# Reviewing a minibinder for a Microbacterium histidine kinase

The starting design is a 94-residue minibinder with three helices, and it has no reliably predicted position on its target. That target is a histidine kinase from Microbacterium, possibly just one domain of the protein. None of these binders has been made or assayed, so structures and binding effects alike are computed.

Target sequence: MIPDCSGLMSIEQVRVAVNDDRVQGPDPLDVIEAPNVLGPAAQELFRSATELVGCTYGIPQTDGGFYVIVVAVESPAASEVVAALAVSDEYAHTTRGEVEMFSKDVPEGIGTHLGYAFAGGAWAIVQGTMVGPETSVNVAADAVTAVLE

Starting binder: QRGRFRFRSRALRRVLRALYSLSRSSGLSSRVRRSLSEIIQFLIFQASGHGYSPDRLERAVEEFREAAEESGVDPRAARIVIDLIRSLMRRARQ

Co-folded model of the target and the binder:
């Protein structure tokens, strides 16, 4: 069961993960479709979701912001996407314990960074302007860890 | 503090659905694809009350208009999308 945004992560935890004390949030995000930055296999996995929560964070009156989406998915389908991401040359792959983490730069649009974290049947997606290779996956990993605990 | 920056209305949902649909069209130039992605990202962030830049959104909409004219995107579809975005922005400022 995925908690709502207020129960997912404390703002203090998020500020540590992105290394920026100015960050505010969370606010609910109305997730109506798979994010367009997801590749085809990831979009299919997203659409298979049994439950999700979307949350936004940012610094008011600036272009600084990011969202976190946590999705409940079937473990075999998630494992197939993880395997595909692991062999892709588009994503940097790291791990934190059993958490599989992937990140890439998304230069299209306003310029963002995309991070994924997978653990068990949970998948977190983080994208934004103020996150990078490490901070995007730090937030994503914290989010899936929170769901599994 | 007002929820006007948070585009949580049915109108925002319809605009985003139209933008996602257009972004999945075949044959889009990279310039059109980039400008559409920027607009979608700004609308999501603006809807949440974070990351406010009306000037940047207007520049992204203008870039989309120019790119669409050059790439053969249906001009009627492009105008409809632009009009929807600008209508949404006016309502969000009220």
């Amino acid at each position: 069961m995925i908690p709502d945004c207020s129960g997912l992560m404390s703002i203090e935890q998020v500020r540590v993960a992105v290394n920026d004390d100015r960050v505010q949030g969370p606010d609910p995000l109305d997730v109506i479709e798979a994010p367009n930055v997801l590749g085809p296999a990831a979009q299919e996995l997203f659409r298979s979701a049994t439950e999700l929560v979307g949350c936004t964070y940012g610094i008011p009156q600036t272009d600084g912001g990011f969202y976190v989406i946590v999705v409940a998915v079937e473990s075999p389908a998630a494992s197939e996407v993880v395997a595909a991401l692991a062999v892709s040359d588009e994503y940097a792959h790291t791990t934190r314990g059993e958490v599989e983490m992937f990140s890439k730069d998304v230069p299209e649009g306003i310029g963002t960074h995309l991070g994924y974290a997978f653990a068990g049947g949970a998948w977190a997606i983080v994208q934004g302007t103020m996150v990078g290779p490490e901070t995007s996956v730090n937030v994503a990993a914290d989010a899936v860890t929170a769901v599994l605990e | 503090q007002r929820g006007r920056f948070r585009f949580r209305s049915r109108a925002l949902r319809r605009v985003l659905r139209a933008l996602y649909s257009l972004s999945r069209s075949s044959g889009l130039s990279s310039r059109v694809r980039r400008s559409l992605s920027e607009i979608i990202q700004f609308l999501i962030f603006q809807a949440s009350g974070h990351g406010y830049s009306p000037d940047r959104l207007e520049r992204a909409v203008e870039e989309f208009r120019e790119a669409a004219e050059e790439s053969g995107v249906d001009p009627r579809a492009a105008r409809i999308v632009i009009d929807l975005i600008r209508s949404l922005m006016r309502r969000a400022r009220q």

Each variant makes one or more swaps in the template, meaning the best design so far, and is judged against it.

## 1. E38Q

E38Q likely disfavors complex formation. The swap turns a carboxylate in the binder's second helix into a neutral amide of similar size. Neither version settles into a dependable pose, so the decline cannot be traced to a contact. The starting design remains the template.

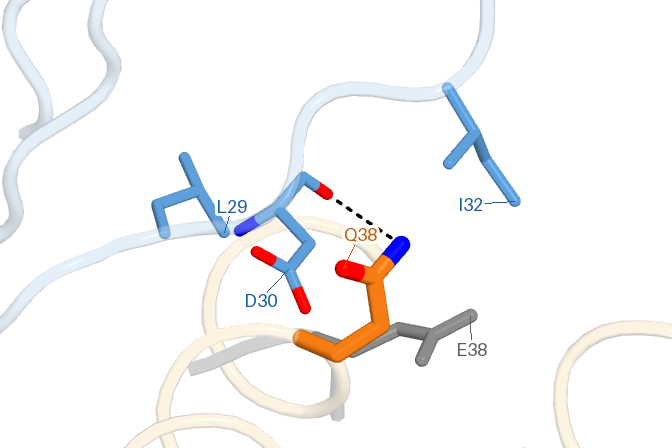
E38Q, with the old binder laid onto the new pose, shows the old side chain in gray, the new one in orange and target residues L29, D30 and I32 in blue. The close-ups each come from a single predicted structure, whose polar contacts are dashed; the text follows the consensus of the predictions, so the two can differ.

## 2. L16T

Following L16T, the modelled complex shows impaired binding. The binder's first helix trades leucine for a smaller, polar residue that branches close to the backbone. Threonine offers less hydrophobic surface and is generally less comfortable in a helix. Either could matter, but the pose is uncertain before and after, and the swap is dropped.

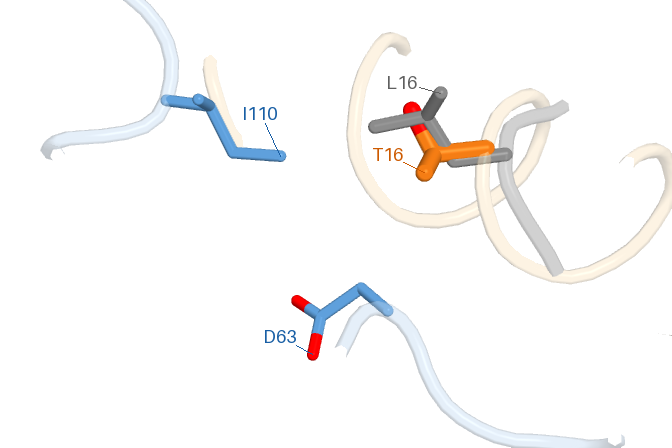
L16T is shown with target residues D63 and I110, the old binder laid onto the new pose.

## 3. F45R

Consider F45R, which is predicted to worsen binding. An aromatic ring in the binder's second helix gives way to a long, positively charged side chain. Charge is costly to bury, which may count against arginine here, though there is still no trustworthy pose to check this against. The template keeps F45.

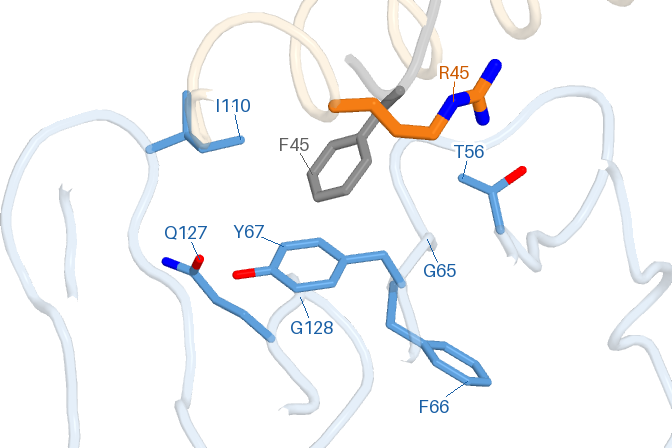
F45R is shown with target residues T56, G65, F66, Y67, I110, Q127 and G128.

## 4. R34Y

With R34Y, the binder's predicted hold on the target is about the same. This swap, also in the second helix, replaces a positive charge with an aromatic ring bearing a hydroxyl. The binder's placement stays unresolved, so the result says little about what the position prefers. R34 stays.

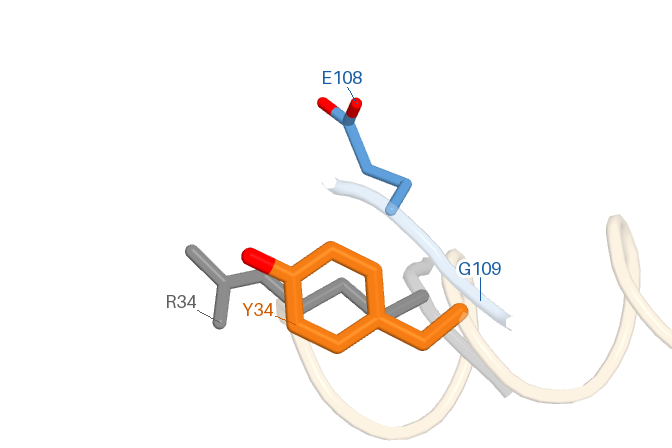
R34Y is shown with target residues E108 and G109.

## 5. Y20L+H50F

When Y20L+H50F is applied, contact with the target is expected to weaken. The binder loses a tyrosine from its first helix, and a histidine in the loop after its second helix becomes phenylalanine. Both swaps remove hydrogen-bonding groups. With no reliable pose and both changes made at once, neither can be singled out, and neither is kept.

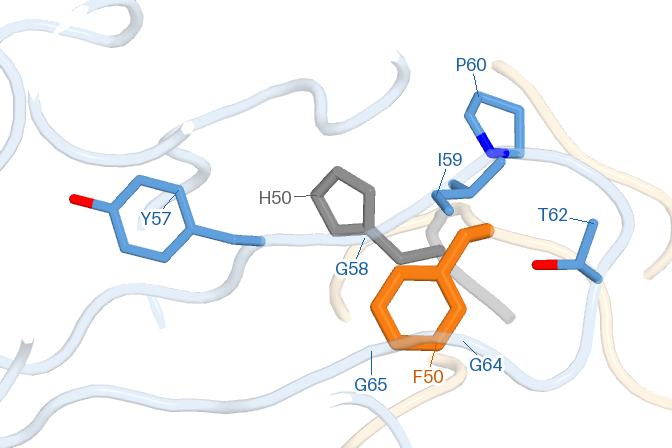
H50F is shown with target residues Y57, G58, I59, P60, T62, G64 and G65.

## 6. Q41L+R59K

Q41L+R59K likely favors complex formation. The binder now takes up a well-defined pose, in which L41, on its second helix, rests against the target's strand residues Y67 and Q127. Leucine can cover a tyrosine ring and the nonpolar part of a glutamine without burying an amide of its own.

K59 preserves the positive charge in the binder's third helix and makes no lasting contact with the target. L41 is therefore the more plausible contributor, although no variant separates the two. Both swaps enter the template.

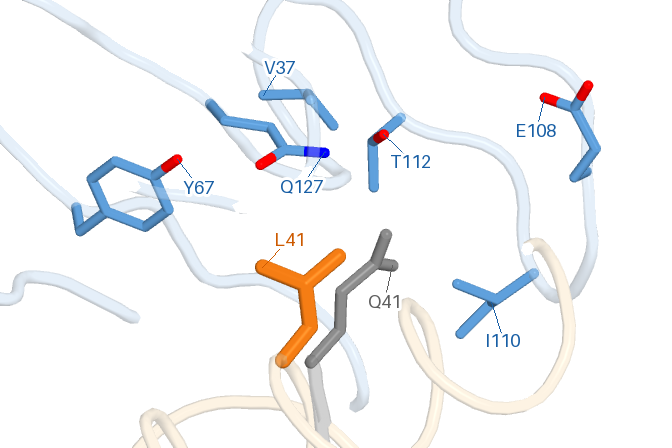
Q41L is shown with target residues V37, Y67, E108, I110, T112 and Q127.

## 7. H50F+G51P

Following H50F+G51P, the complex shows severely impaired binding in the prediction. In the template, the binder's H50 lies against target residues Q24, Y57 and G58, and forms hydrogen bonds to D27 and the backbone of G58. Next to it, the binder's G51 only grazes the target's I59, T62, D63 and G64. After the swaps, the model can no longer place the binder reliably.

Phenylalanine keeps a ring but cannot make histidine's hydrogen bonds, while proline constrains the loop where glycine leaves it free. Either could account for the loss. H50F has now appeared in two poorer variants, each time with another swap, so its own cost is unknown. The template is unchanged.

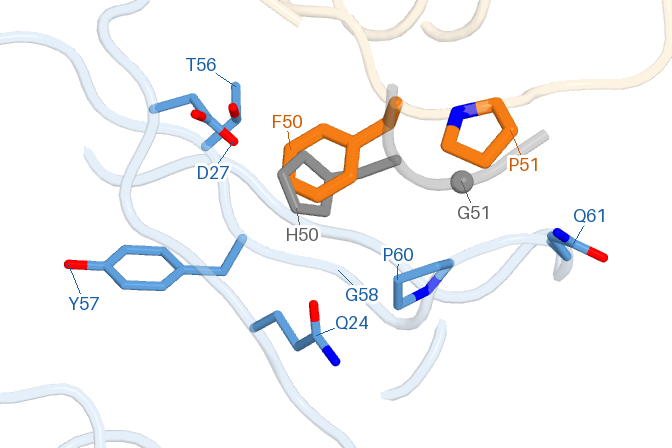
H50F+G51P is shown with target residues Q24, D27, T56, Y57, G58, P60 and Q61.

## 8. R34K

Consider R34K, which tends to leave predicted binding alone. The binder's R34 leans on E108 in a target loop, and lysine does the same. Both have long, flexible side chains with a positive tip, suitable company for a glutamate. Arginine's particular head group seems unnecessary, but lysine brings no clear gain, so the template retains R34.

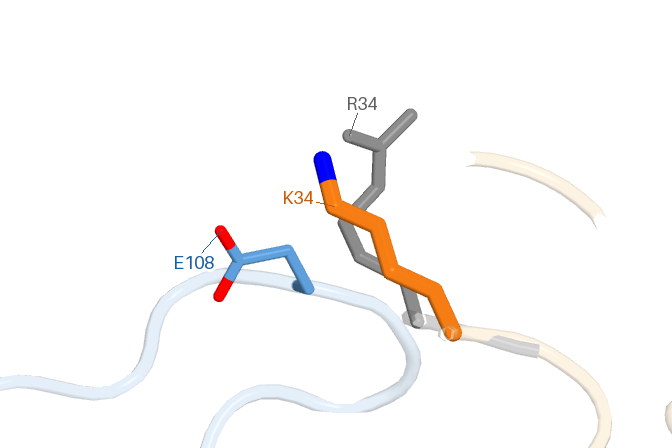
R34K is shown with target residue E108.

## 9. F45L

With F45L, the computed hold of the binder on the target tightens greatly. The binder's F45 sits against the target strand formed by G65, F66 and Y67. L45 stays on G65 and F66, gives up Y67 and reaches T56.

The whole pose shifts as well. Binder S23 now meets target N36, binder R34 reaches V106, and binder E38 settles against I110. In exchange, binder H50 leaves Q24 and binder R56 leaves I110.

A reasonable inference is that the rigid ring holds the helix slightly out of place, and the smaller leucine lets it seat better. The earlier decline with arginine also fits a preference for a compact, nonpolar side chain. F45L joins the template.

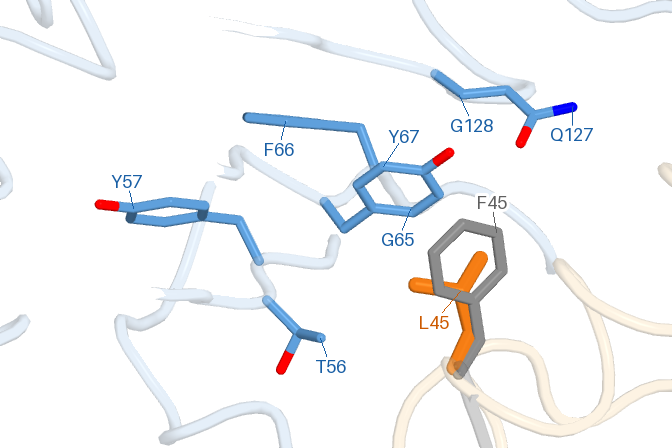
F45L is shown with target residues T56, Y57, G65, F66, Y67, Q127 and G128.

## 10. R34D

When R34D is applied, the modelled contact with the target weakens. The binder's R34 rests on target V106 and E108, whereas the short aspartate loses that packing and places a negative charge close to E108. Binder R56 regains its contact with I110, which evidently does not compensate.

Repulsion is a likely cause. Lysine is tolerated here, as is neutral tyrosine in the unsettled starting design, so the evidence argues more against an acid than for a required positive charge. R34 is kept.

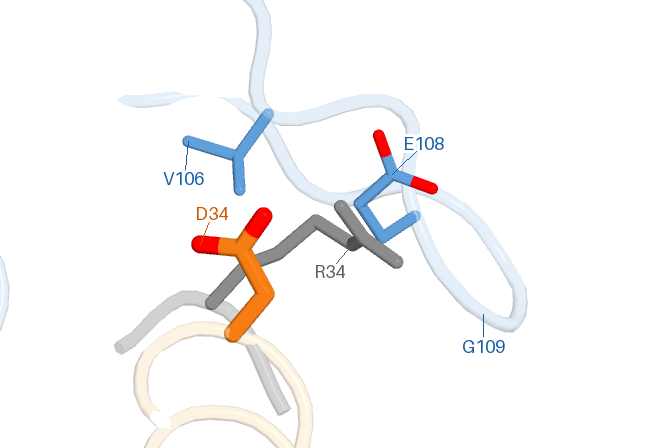
R34D is shown with target residues V106, E108 and G109.

## 11. Q46A

Q46A likely promotes complex formation. Neither glutamine nor alanine at this position in the binder's second helix keeps up a contact with the target, so the interface offers no direct explanation. Alanine is a strong helix former and may steady the segment carrying L41 and L45, though that is conjecture. The swap is carried into the template.

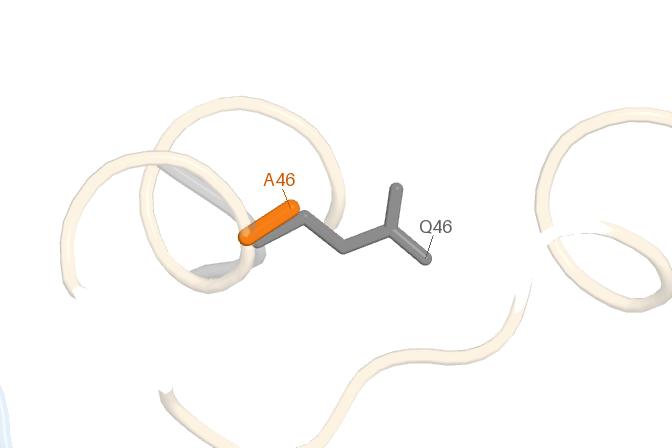
Q46A is shown with no target residue close enough to draw.

## 12. R4Q

Following R4Q, the complex shows essentially unchanged binding in the model. The position lies in a loop near the binder's N-terminus, and neither side chain engages the target consistently. Removing this positive charge seems to matter little, and the template stays as it is.

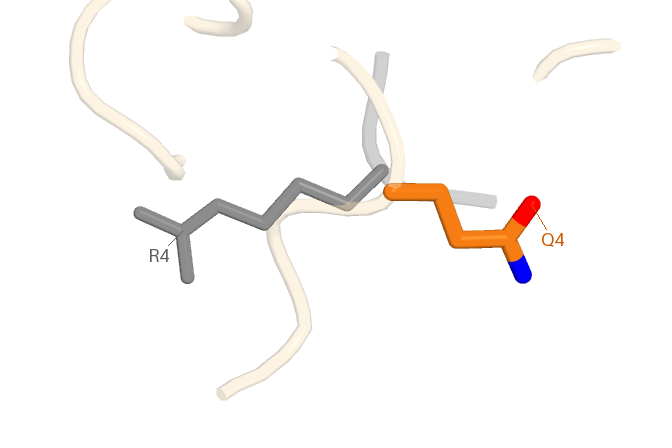
R4Q is shown with no target residue near enough to appear.

## 13. R13Y

Consider R13Y, which is expected to worsen binding. R13, in the binder's first helix, forms a salt bridge with D30 in a target loop. Tyrosine gives up that bridge and lies against the nearby I32 instead. The new hydrophobic contact apparently does not repay the loss of a charge partner for D30, so R13 remains.

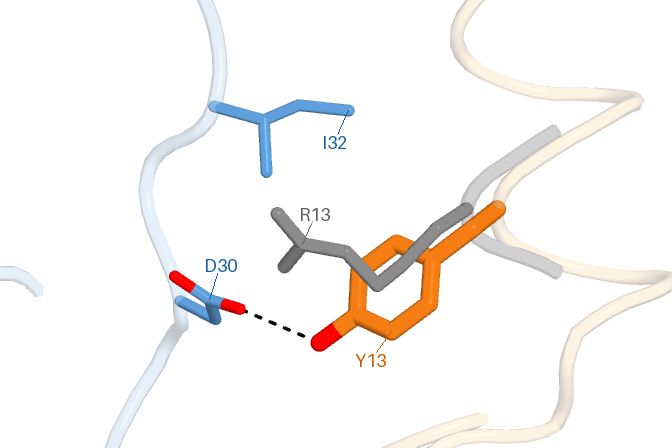
R13Y is shown with target residues D30 and I32.

## 14. E38Q+E63F

With E38Q+E63F, the predicted hold on the target is little changed. The binder's E38 packs against target I110 and hydrogen-bonds to its backbone. Q38 keeps both interactions, adds a hydrogen bond to the backbone of E108 and touches T112. Unlike a carboxylate, its amide can donate hydrogen bonds as well as accept them.

In the binder's third helix, E63 has no persistent target contact, while F63 lies on target E108 and G109. Binder R31 also packs against E108 and forms a salt bridge with it, as R34 lets go. The backbone of binder R33 gains a hydrogen bond to target N36.

This busier interface brings no clear benefit, and the contacts do not explain why. E38Q alone fares worse in the starting design, but that is a different background and cannot tell us how the two swaps divide the effect here. Neither is adopted.

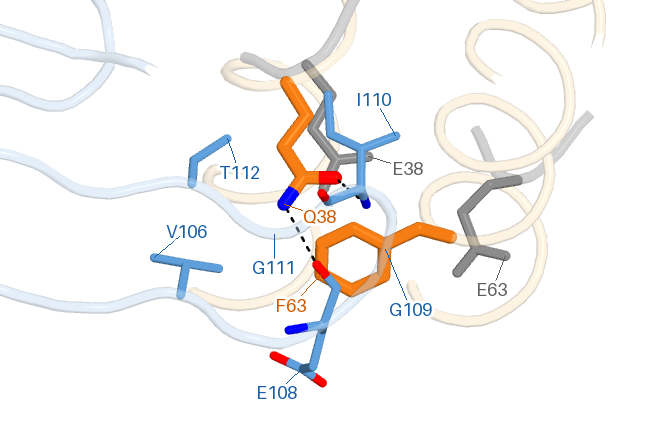
E38Q+E63F is shown with target residues V106, E108, G109, I110, G111 and T112.

## 15. G51D

When G51D is applied, predicted contact with the target weakens sharply. The binder's G51 skims the target loop at T62, D63 and G64, while D51 only brushes Q61 and T62. The damage appears elsewhere: binder S53 loses a hydrogen bond to target D63, and binder L41 comes away from Q127. A new salt bridge from binder R34 to target E108 does not make up for it.

Aspartate brings bulk and negative charge toward a loop that already carries an acid. The variant containing G51P also fares far worse, which is consistent with a need for glycine's small size or backbone freedom. G51 stays.

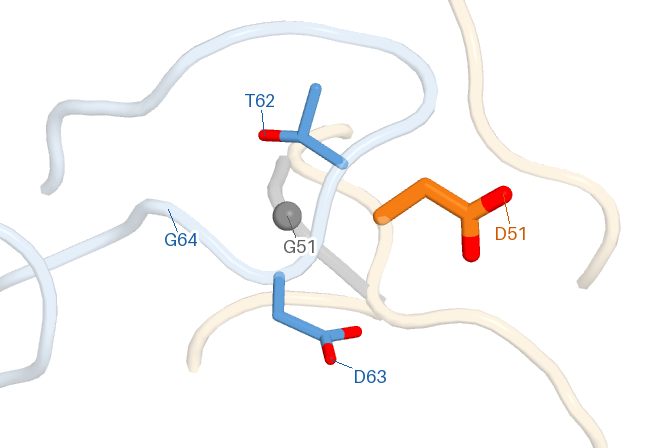
G51D is shown with target residues T62, D63 and G64.

## The resulting design

The best design overall carries Q41L+F45L+Q46A+R59K. Its predicted binding is far better than that of the start, and its interface is modelled with confidence.

Final binder: QRGRFRFRSRALRRVLRALYSLSRSSGLSSRVRRSLSEIILFLILAASGHGYSPDRLEKAVEEFREAAEESGVDPRAARIVIDLIRSLMRRARQ

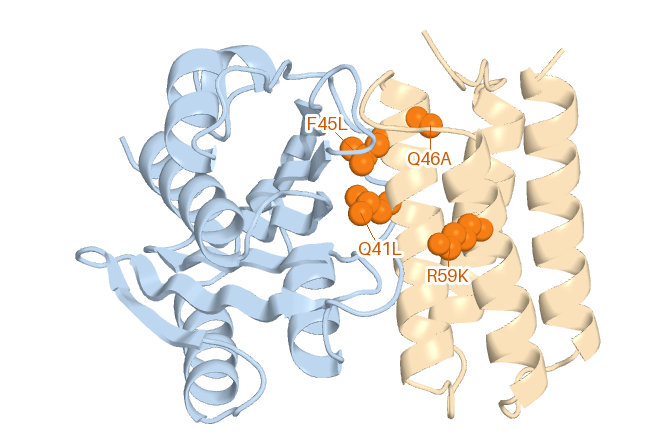
The whole final complex is shown with the target in pale blue, the binder in pale orange and the side chains that differ from the start as orange spheres.

## What this target wants from a binder

The predictions favor a helix that lays medium-sized hydrophobic side chains across the target's strands. Binder L41 covers Y67, Q127 and G128, and L45 covers T56, G65 and F66, where leucine does better than phenylalanine or arginine. Alongside them, binder I44 meets target L29 and S48 hydrogen-bonds to T56, though neither has been varied. Alanine is favored at binder position 46 despite making no steady contact.

Beyond that helix, the models favor keeping a polar ring at binder position 50 and glycine at 51. H50 packs on the target stretch from T56 to G58 and hydrogen-bonds to D27. The target's D63 takes hydrogen bonds from binder S53 and a salt bridge from binder R56.

The binder's first helix gathers L16, R17 and Y20 around target I32, with salt bridges from R13 to target D30 and from R24 to target E33. R24 also sits near the like-charged target R47, a possible liability that no variant examines. At the target's E108 loop, arginine or lysine suits binder position 34, and E38 supplies a hydrogen bond to the backbone of I110.

The predictions argue against an acid at binder position 34 or 51, against a large or charged side chain at 45, and against trading the R13 salt bridge for aromatic packing. Extra contacts around the target's E108 loop are not by themselves a sign of better predicted binding.